Designing a nanobody against the sulfurtransferase subunit TusB

The site on TusB, a sulfurtransferase complex subunit from an unclassified gammaproteobacterium, poses a problem of charge. Acidic side chains crowd its loops, mixed with lysines and a few nonpolar patches. Burying a carboxylate strips away its water, so a binder must supply polar partners in return. All structures and outcomes here are computed predictions, plausible but untested by experiment.

Target sequence: MILHTFNKPKALVENLQFVLPDDTILLIEDGVYTLLDENLRKGDYDLFALEIDLKSRGIKIAQHDVSITYGKFVSLCAEADHISNWF

Starting nanobody: DVQLQESGGGLVQAGGSLRLSCAASGSLLDMNSVGWWRQAPGKEREFVARIFRGGRITLADSVKGRFTISIDSAENTLALQMNRLKPEDTAVYYCFARTYPRYWGQGTQVTVSS

Predicted structure:
Amino acid sequence: MILHTFNKPKALVENLQFVLPDDTILLIEDGVYTLLDENLRKGDYDLFALEIDLKSRGIKIAQHDVSITYGKFVSLCAEADHISNWF
Amino acid sequence: DVQLQESGGGLVQAGGSLRLSCAASGSLLDMNSVGWWRQAPGKEREFVARIFRGGRITLADSVKGRFTISIDSAENTLALQMNRLKPEDTAVYYCFARTYPRYWGQGTQVTVSS
Repeated sequence: MILHTFNKPKALVENLQFVLPDDTILLIEDGVYTLLDENLRKGDYDLFALEIDLKSRGIKIAQHDVSITYGKFVSLCAEADHISNWF
Repeated sequence: DVQLQESGGGLVQAGGSLRLSCAASGSLLDMNSVGWWRQAPGKEREFVARIFRGGRITLADSVKGRFTISIDSAENTLALQMNRLKPEDTAVYYCFARTYPRYWGQGTQVTVSS
């Protein structure tokens, strides 16, 4: 299982083909703007976004369970075999 | 800590049906996703079916039209109805719940004879 981070929506769009159903996506920095696109949000993968990056950008979504704290990010890292960061 | 317990596995002839059930110690409706994975001997685990929070369902192409996934909220159980079973469906089937971290059941054996 790979944890994929995306720091902007373009990075996600261009590299989505590398995300497998067992993998997890974490949106960081400007990557959290991906949540505004319903098609990208509804993919066949587990998807999360860092709470601090959502708050700093004023992003409010109805699905607050997508928002994770830094402590829960540490849990995602611990379960991953590898972490892939996409820019 | 979420505990998951599968049941309903067994031996069945090709073309037959089985219904798997997964009992959970935490509310399944509160999980980010819940679902089923399977692993045949000597192969990697493969995705079978998943329900995301809010009710959206995805299935592997190999089981579409044959398998149905559902949650019984009153009993807090996850079900996998498997129809038109094939020998290649033979595997240990694992229930999973996506929280932080992801939790797995112990698995239930499904064996489909030709």

Residues are numbered sequentially along each chain, without an antibody numbering scheme. Each trial makes its substitutions in the running best, initially the starting nanobody.

1. Judged against the running best, R to N at position 102 confers greatly diminished predicted binding. In the binder's CDR3, R102 forms a salt bridge with target D22 and a backbone hydrogen bond to target E79. Asparagine is short and neutral, so the missing charge pair is a likely cause. The variant has no reliable pose from which to read new contacts.

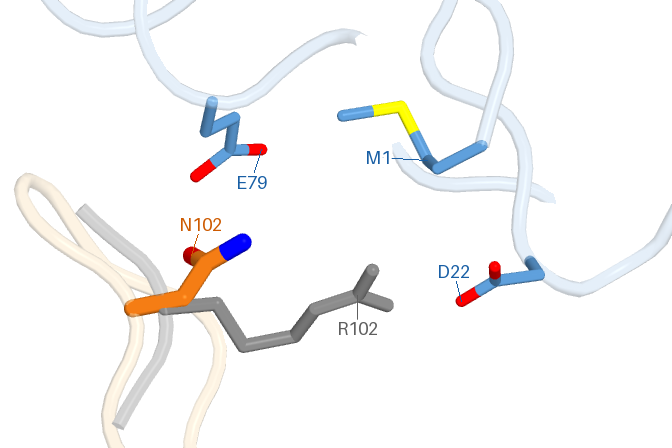
R to N at position 102, overlaid on the earlier pose near target M1, D22 and E79, with the old side chain gray, the new one orange and target residues blue. In every panel, a dashed line is a polar contact in that particular model; the text goes by what most predictions agree on, which may be fewer bonds.

2. Modelling T to D at position 99 suggests essentially unchanged binding. This CDR3 threonine has no lasting target contact, and the aspartate only grazes target F48. The position seems peripheral enough to tolerate an acid. The running best stays.

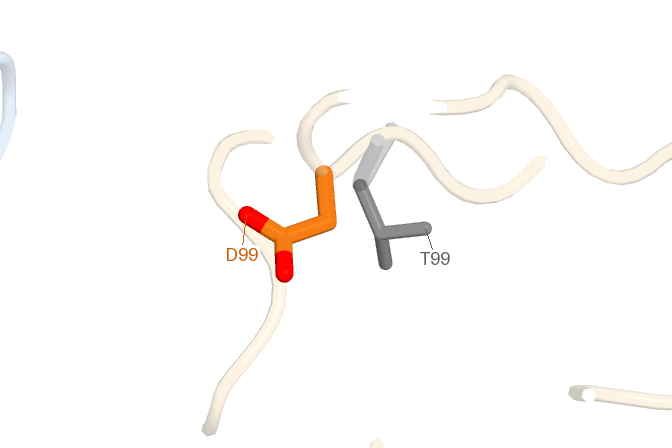
T to D at position 99, with no target residue close enough to draw.

3. S to H at position 33 leaves the binder's predicted hold much looser. S33, in CDR1, hydrogen-bonds to target D46, whereas the histidine variant finds no convincing placement. An imidazole ring probably cannot fit where the small hydroxyl meets the carboxylate.

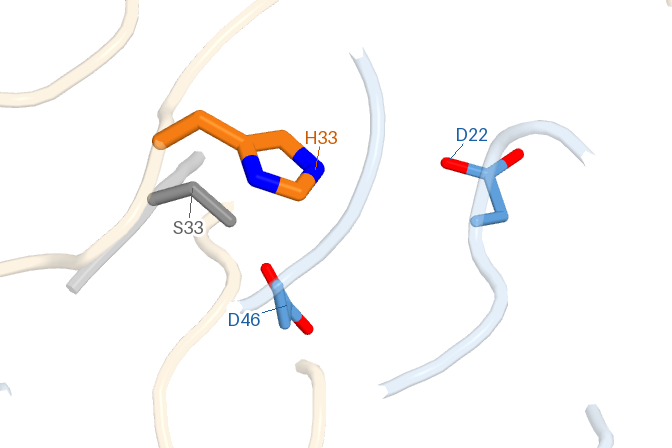
S to H at position 33, near target D22 and D46.

4. This trial combines S to T at position 33, R to L at 50, R to K at 56 and P to S at 101. The predicted outcome is a large loss of affinity, with no dependable pose. In CDR2, R50 forms salt bridges with target D44 and D46, which leucine cannot do, and R56 hydrogen-bonds to the backbone of target K42 and G43. Losing R50 is a plausible cause, but no substitution is isolated.

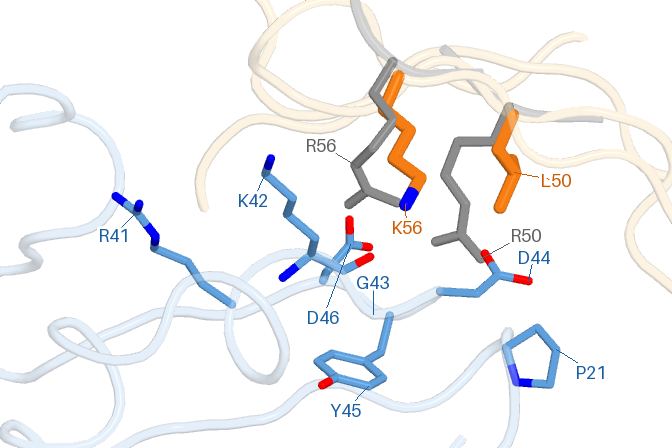
R to K at position 56 and R to L at 50, overlaid on the earlier pose near target P21 and K42 through D46.

5. Against the running best, R to T at position 102 confers diminished predicted binding. The drop is smaller than with asparagine, though the pose is again uncertain. Neither neutral residue can recreate the salt bridge to target D22, which suggests that polarity alone is insufficient.

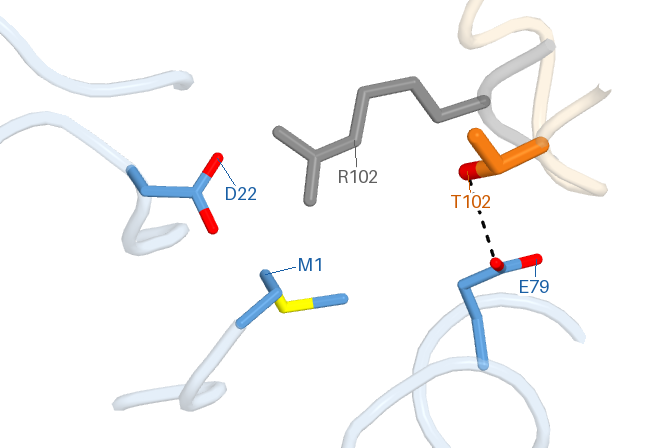
R to T at position 102, near target M1, D22 and E79.

6. Modelling R to A at position 50 suggests far poorer binding. Alanine removes the guanidinium that pairs with target D44 and D46 and hydrogen-bonds to the backbone of target P21, and no trustworthy pose remains. Because this substitution stands alone, it points to R50 as an anchor.

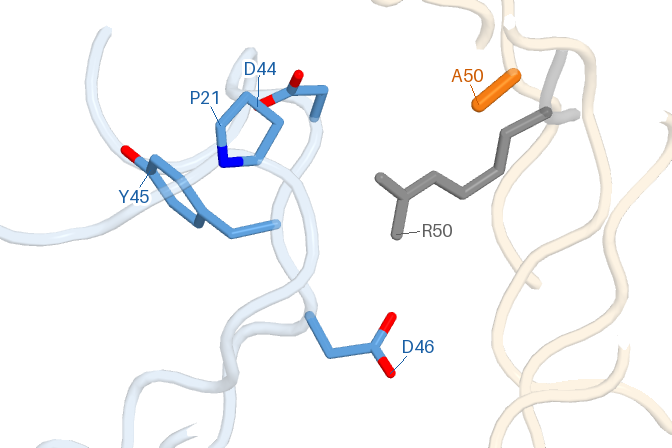
R to A at position 50, near target P21, D44, Y45 and D46.

7. Together, R to Q at position 50, R to I at 53, T to M at 58 and R to Y at 98 leave the predicted hold much looser. Besides the R50 contacts, the binder gives up the side chains that link R53 to target D65, T58 to target D44, and R98 to target D46 and E79. No clear pose emerges. Removing so much positive charge opposite these acids probably explains the result, though blame cannot be divided.

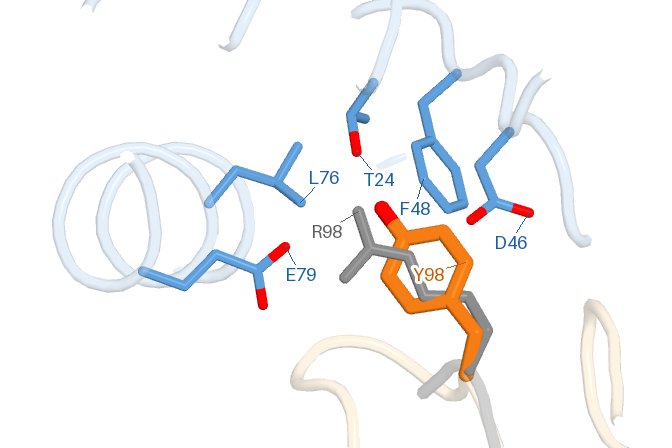
R to Y at position 98, overlaid on the earlier pose near target T24, D46, F48 and E79.

8. The substitutions are S to V at position 33, F to G at 52, R to E at 56 and P to R at 101. The predicted outcome is a large loss of affinity, and the pose is unresolved. Valine lacks the hydroxyl for target D46, glycine removes the ring resting on target D44 and Y45, and glutamate cannot donate hydrogen bonds to the backbone of target K42 and G43. P101 only skims target E79. Individual effects cannot be separated.

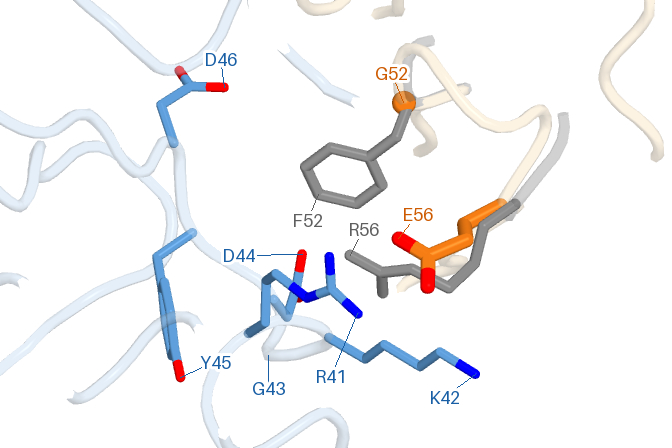
R to E at position 56 and F to G at 52, overlaid on the earlier pose near target R41 through D46.

9. Judged against the running best, P to R at position 101 confers greatly improved predicted binding and is carried forward. Like the proline, this CDR3 arginine only brushes target E79, so direct contacts do not explain the gain. Elsewhere, binder R50 gains a hydrogen bond to the backbone of target D44, and R98 settles against target T24. Binder Y100 trades target F48 and I68 for S75, while framework W37 leaves target D22. Added positive charge or a freer loop may help. The loss in trial 8 therefore probably comes from the other substitutions.

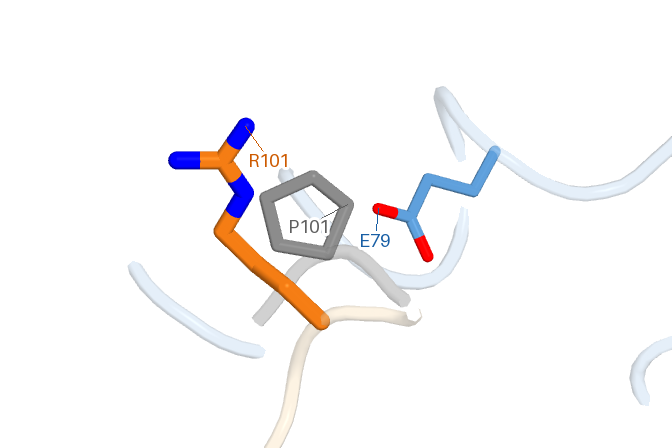
P to R at position 101, near target E79.

10. Modelling T to I at position 58 suggests poorer binding. Isoleucine still lies against target D44 but cannot supply threonine's hydrogen bond. Binder R50 also loses its salt bridge and hydrogen bond to D44. New contacts, including a salt bridge from binder R56 to D44, apparently fail to compensate. This CDR2 hydroxyl may help organize the network around the carboxylate.

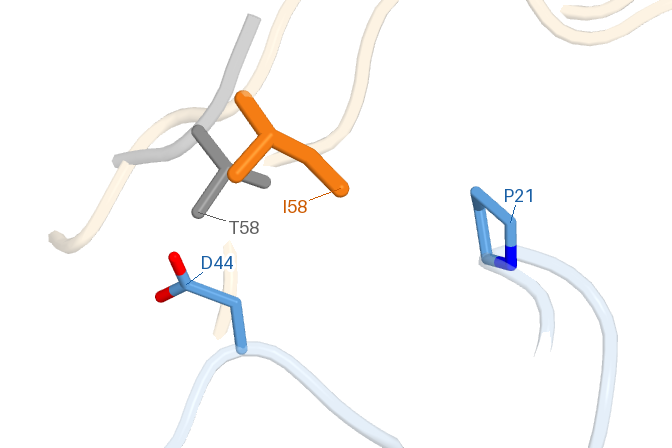
T to I at position 58, near target P21 and D44.

11. Combining N to H at position 32, R to F at 50, R to L at 53 and Y to D at 100 leaves the predicted hold much looser. Originally, binder N32 and R53 make polar contacts with target D65, and Y100 lies against target K72 and S75. The variant has no credible pose. Losing R50 might suffice, given trial 6, so little is learned about the others.

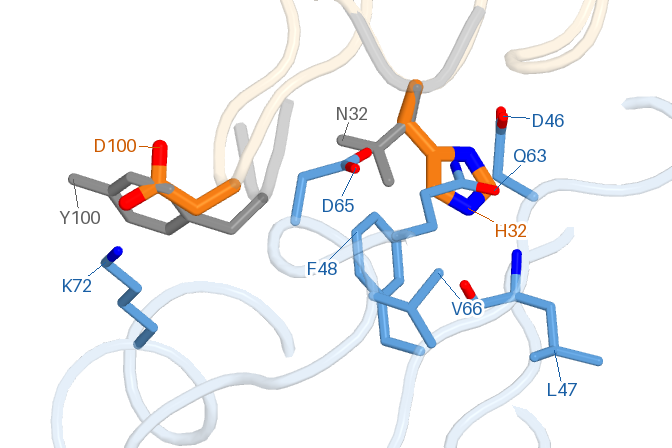
N to H at position 32 and Y to D at 100, overlaid on the earlier pose near target F48, D65 and K72.

12. This trial makes D to S at position 30, N to F at 32, R to H at 53 and R to L at 56. The predicted outcome is a large loss of affinity, without a settled pose. Binder D30 has no persistent contact, but the other replacements would weaken or remove polar links to target D65 and the backbone of target K42 and G43. Since R50 is intact, these outer contacts may matter collectively.

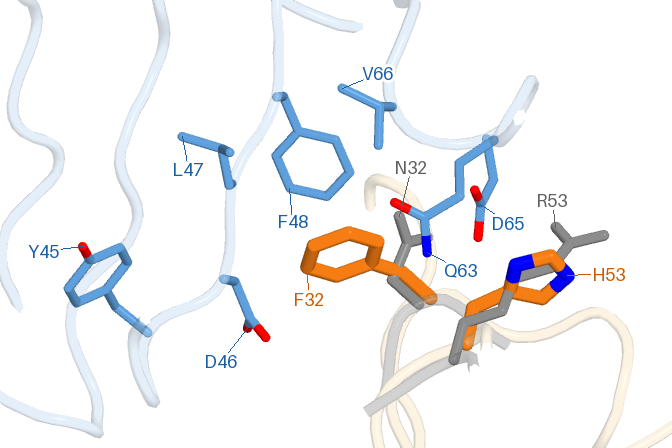
N to F at position 32 and R to H at 53, near target F48, Q63 and D65.

13. Relative to the running best, Y to S at position 100 confers sharply diminished predicted binding. Tyrosine rests on K72 and S75 of a target helix, while serine reaches only K72. The broad ring probably covers surface that a small polar side chain cannot.

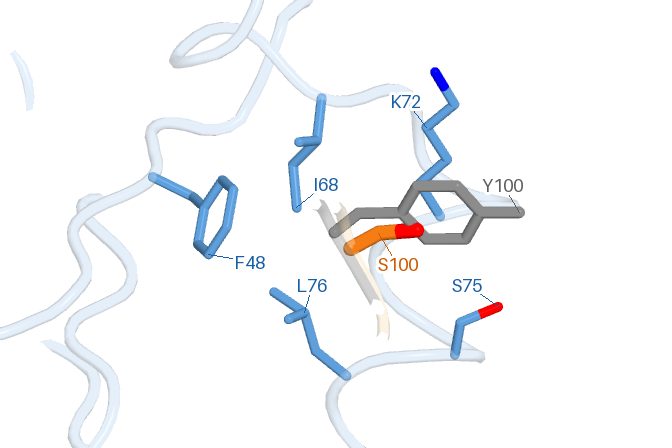
Y to S at position 100, near target K72, S75 and L76.

14. Modelling R to P at position 98 suggests far poorer binding, and no firm pose is found. R98, in CDR3, forms a salt bridge with target D46, hydrogen-bonds to target T24 and lies across target F48. Proline lacks that charge and reach and may also distort the loop.

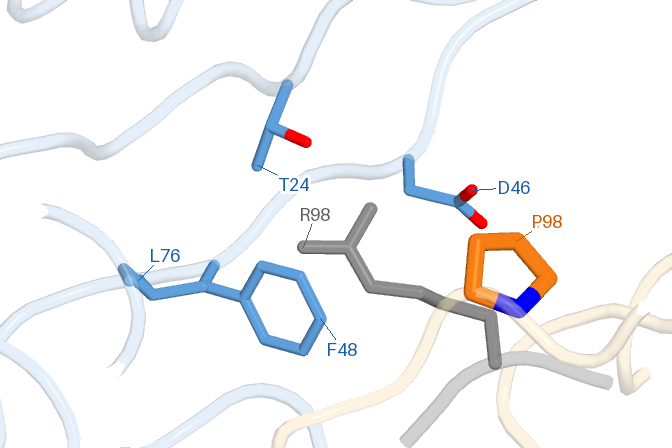
R to P at position 98, overlaid on the earlier pose near target T24, D46 and F48.

15. Together, S to T at position 33, G to D at 54, T to S at 58 and T to D at 99 leave the predicted hold tighter, and all are carried forward. Binder T33 and S58 preserve the hydrogen bonds to target D46 and D44, respectively. Binder D54 comes into light contact with target K42 and Q63, D99 grazes target F48, and Y100 loses target S75. The contacts do not clearly explain the gain, and no single substitution earns the credit.

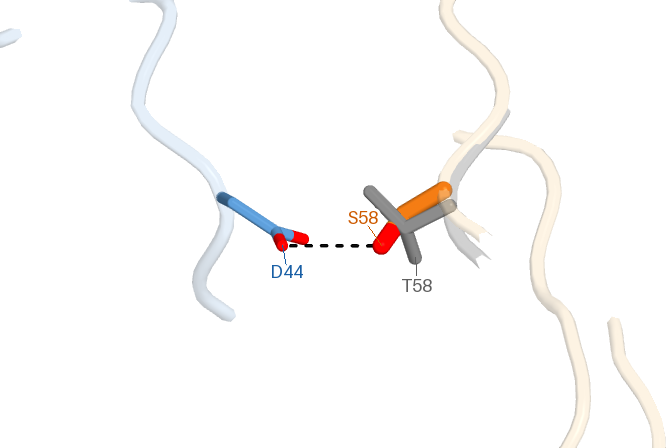
T to S at position 58, near target D44.

16. The substitutions are T to S at position 33, D to N at 54, S to T at 58 and R to Q at 98. The predicted outcome is a large loss of affinity. Both hydroxyls keep their hydrogen bonds, while N54 has no steady contact. Q98 retains the hydrogen bond to target T24 but loses the salt bridge to target D46, and a new hydrogen bond from binder N32 to D46 does not rescue binding. The lost charge is a likely cause, though it is not isolated.

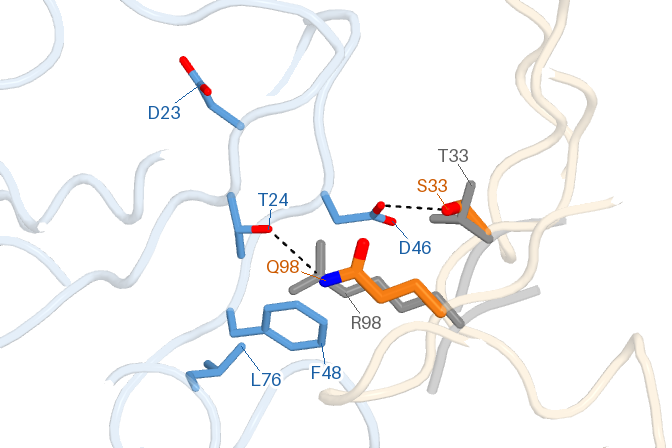
R to Q at position 98 and T to S at 33, near target T24, D46 and F48.

The overall best is the design from trial 15, carrying T33, D54, S58, D99 and R101. It is predicted to bind far better than the starting nanobody, with moderate confidence in its interface.

Final nanobody: DVQLQESGGGLVQAGGSLRLSCAASGSLLDMNTVGWWRQAPGKEREFVARIFRDGRISLADSVKGRFTISIDSAENTLALQMNRLKPEDTAVYYCFARDYRRYWGQGTQVTVSS

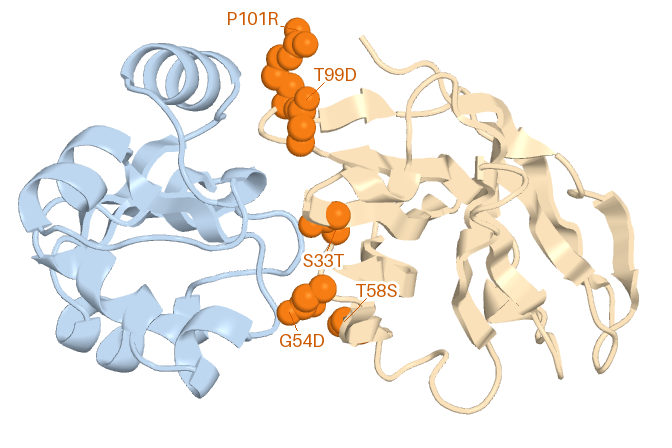
The final complex, with the target pale blue, the binder pale orange and side chains that differ from the start as orange spheres.

The predictions favor a binder that meets this target's acids with arginines: R50 for target D44 and D46, R98 for target D46, and R102 for target D22. They also favor arginine over proline at binder position 101, despite its slight direct contact. Small hydroxyl side chains suit binder positions 33 and 58, and a large ring suits position 100, which finally rests on target K72 and L76. Binder N32, F52, R53 and R56 appear worth keeping, although they change only in combinations. Acids are tolerated at the peripheral binder positions 54 and 99. The changes to avoid are neutralizing the anchoring arginines, crowding position 33, removing the hydroxyl at 58 and shrinking the side chain at 100.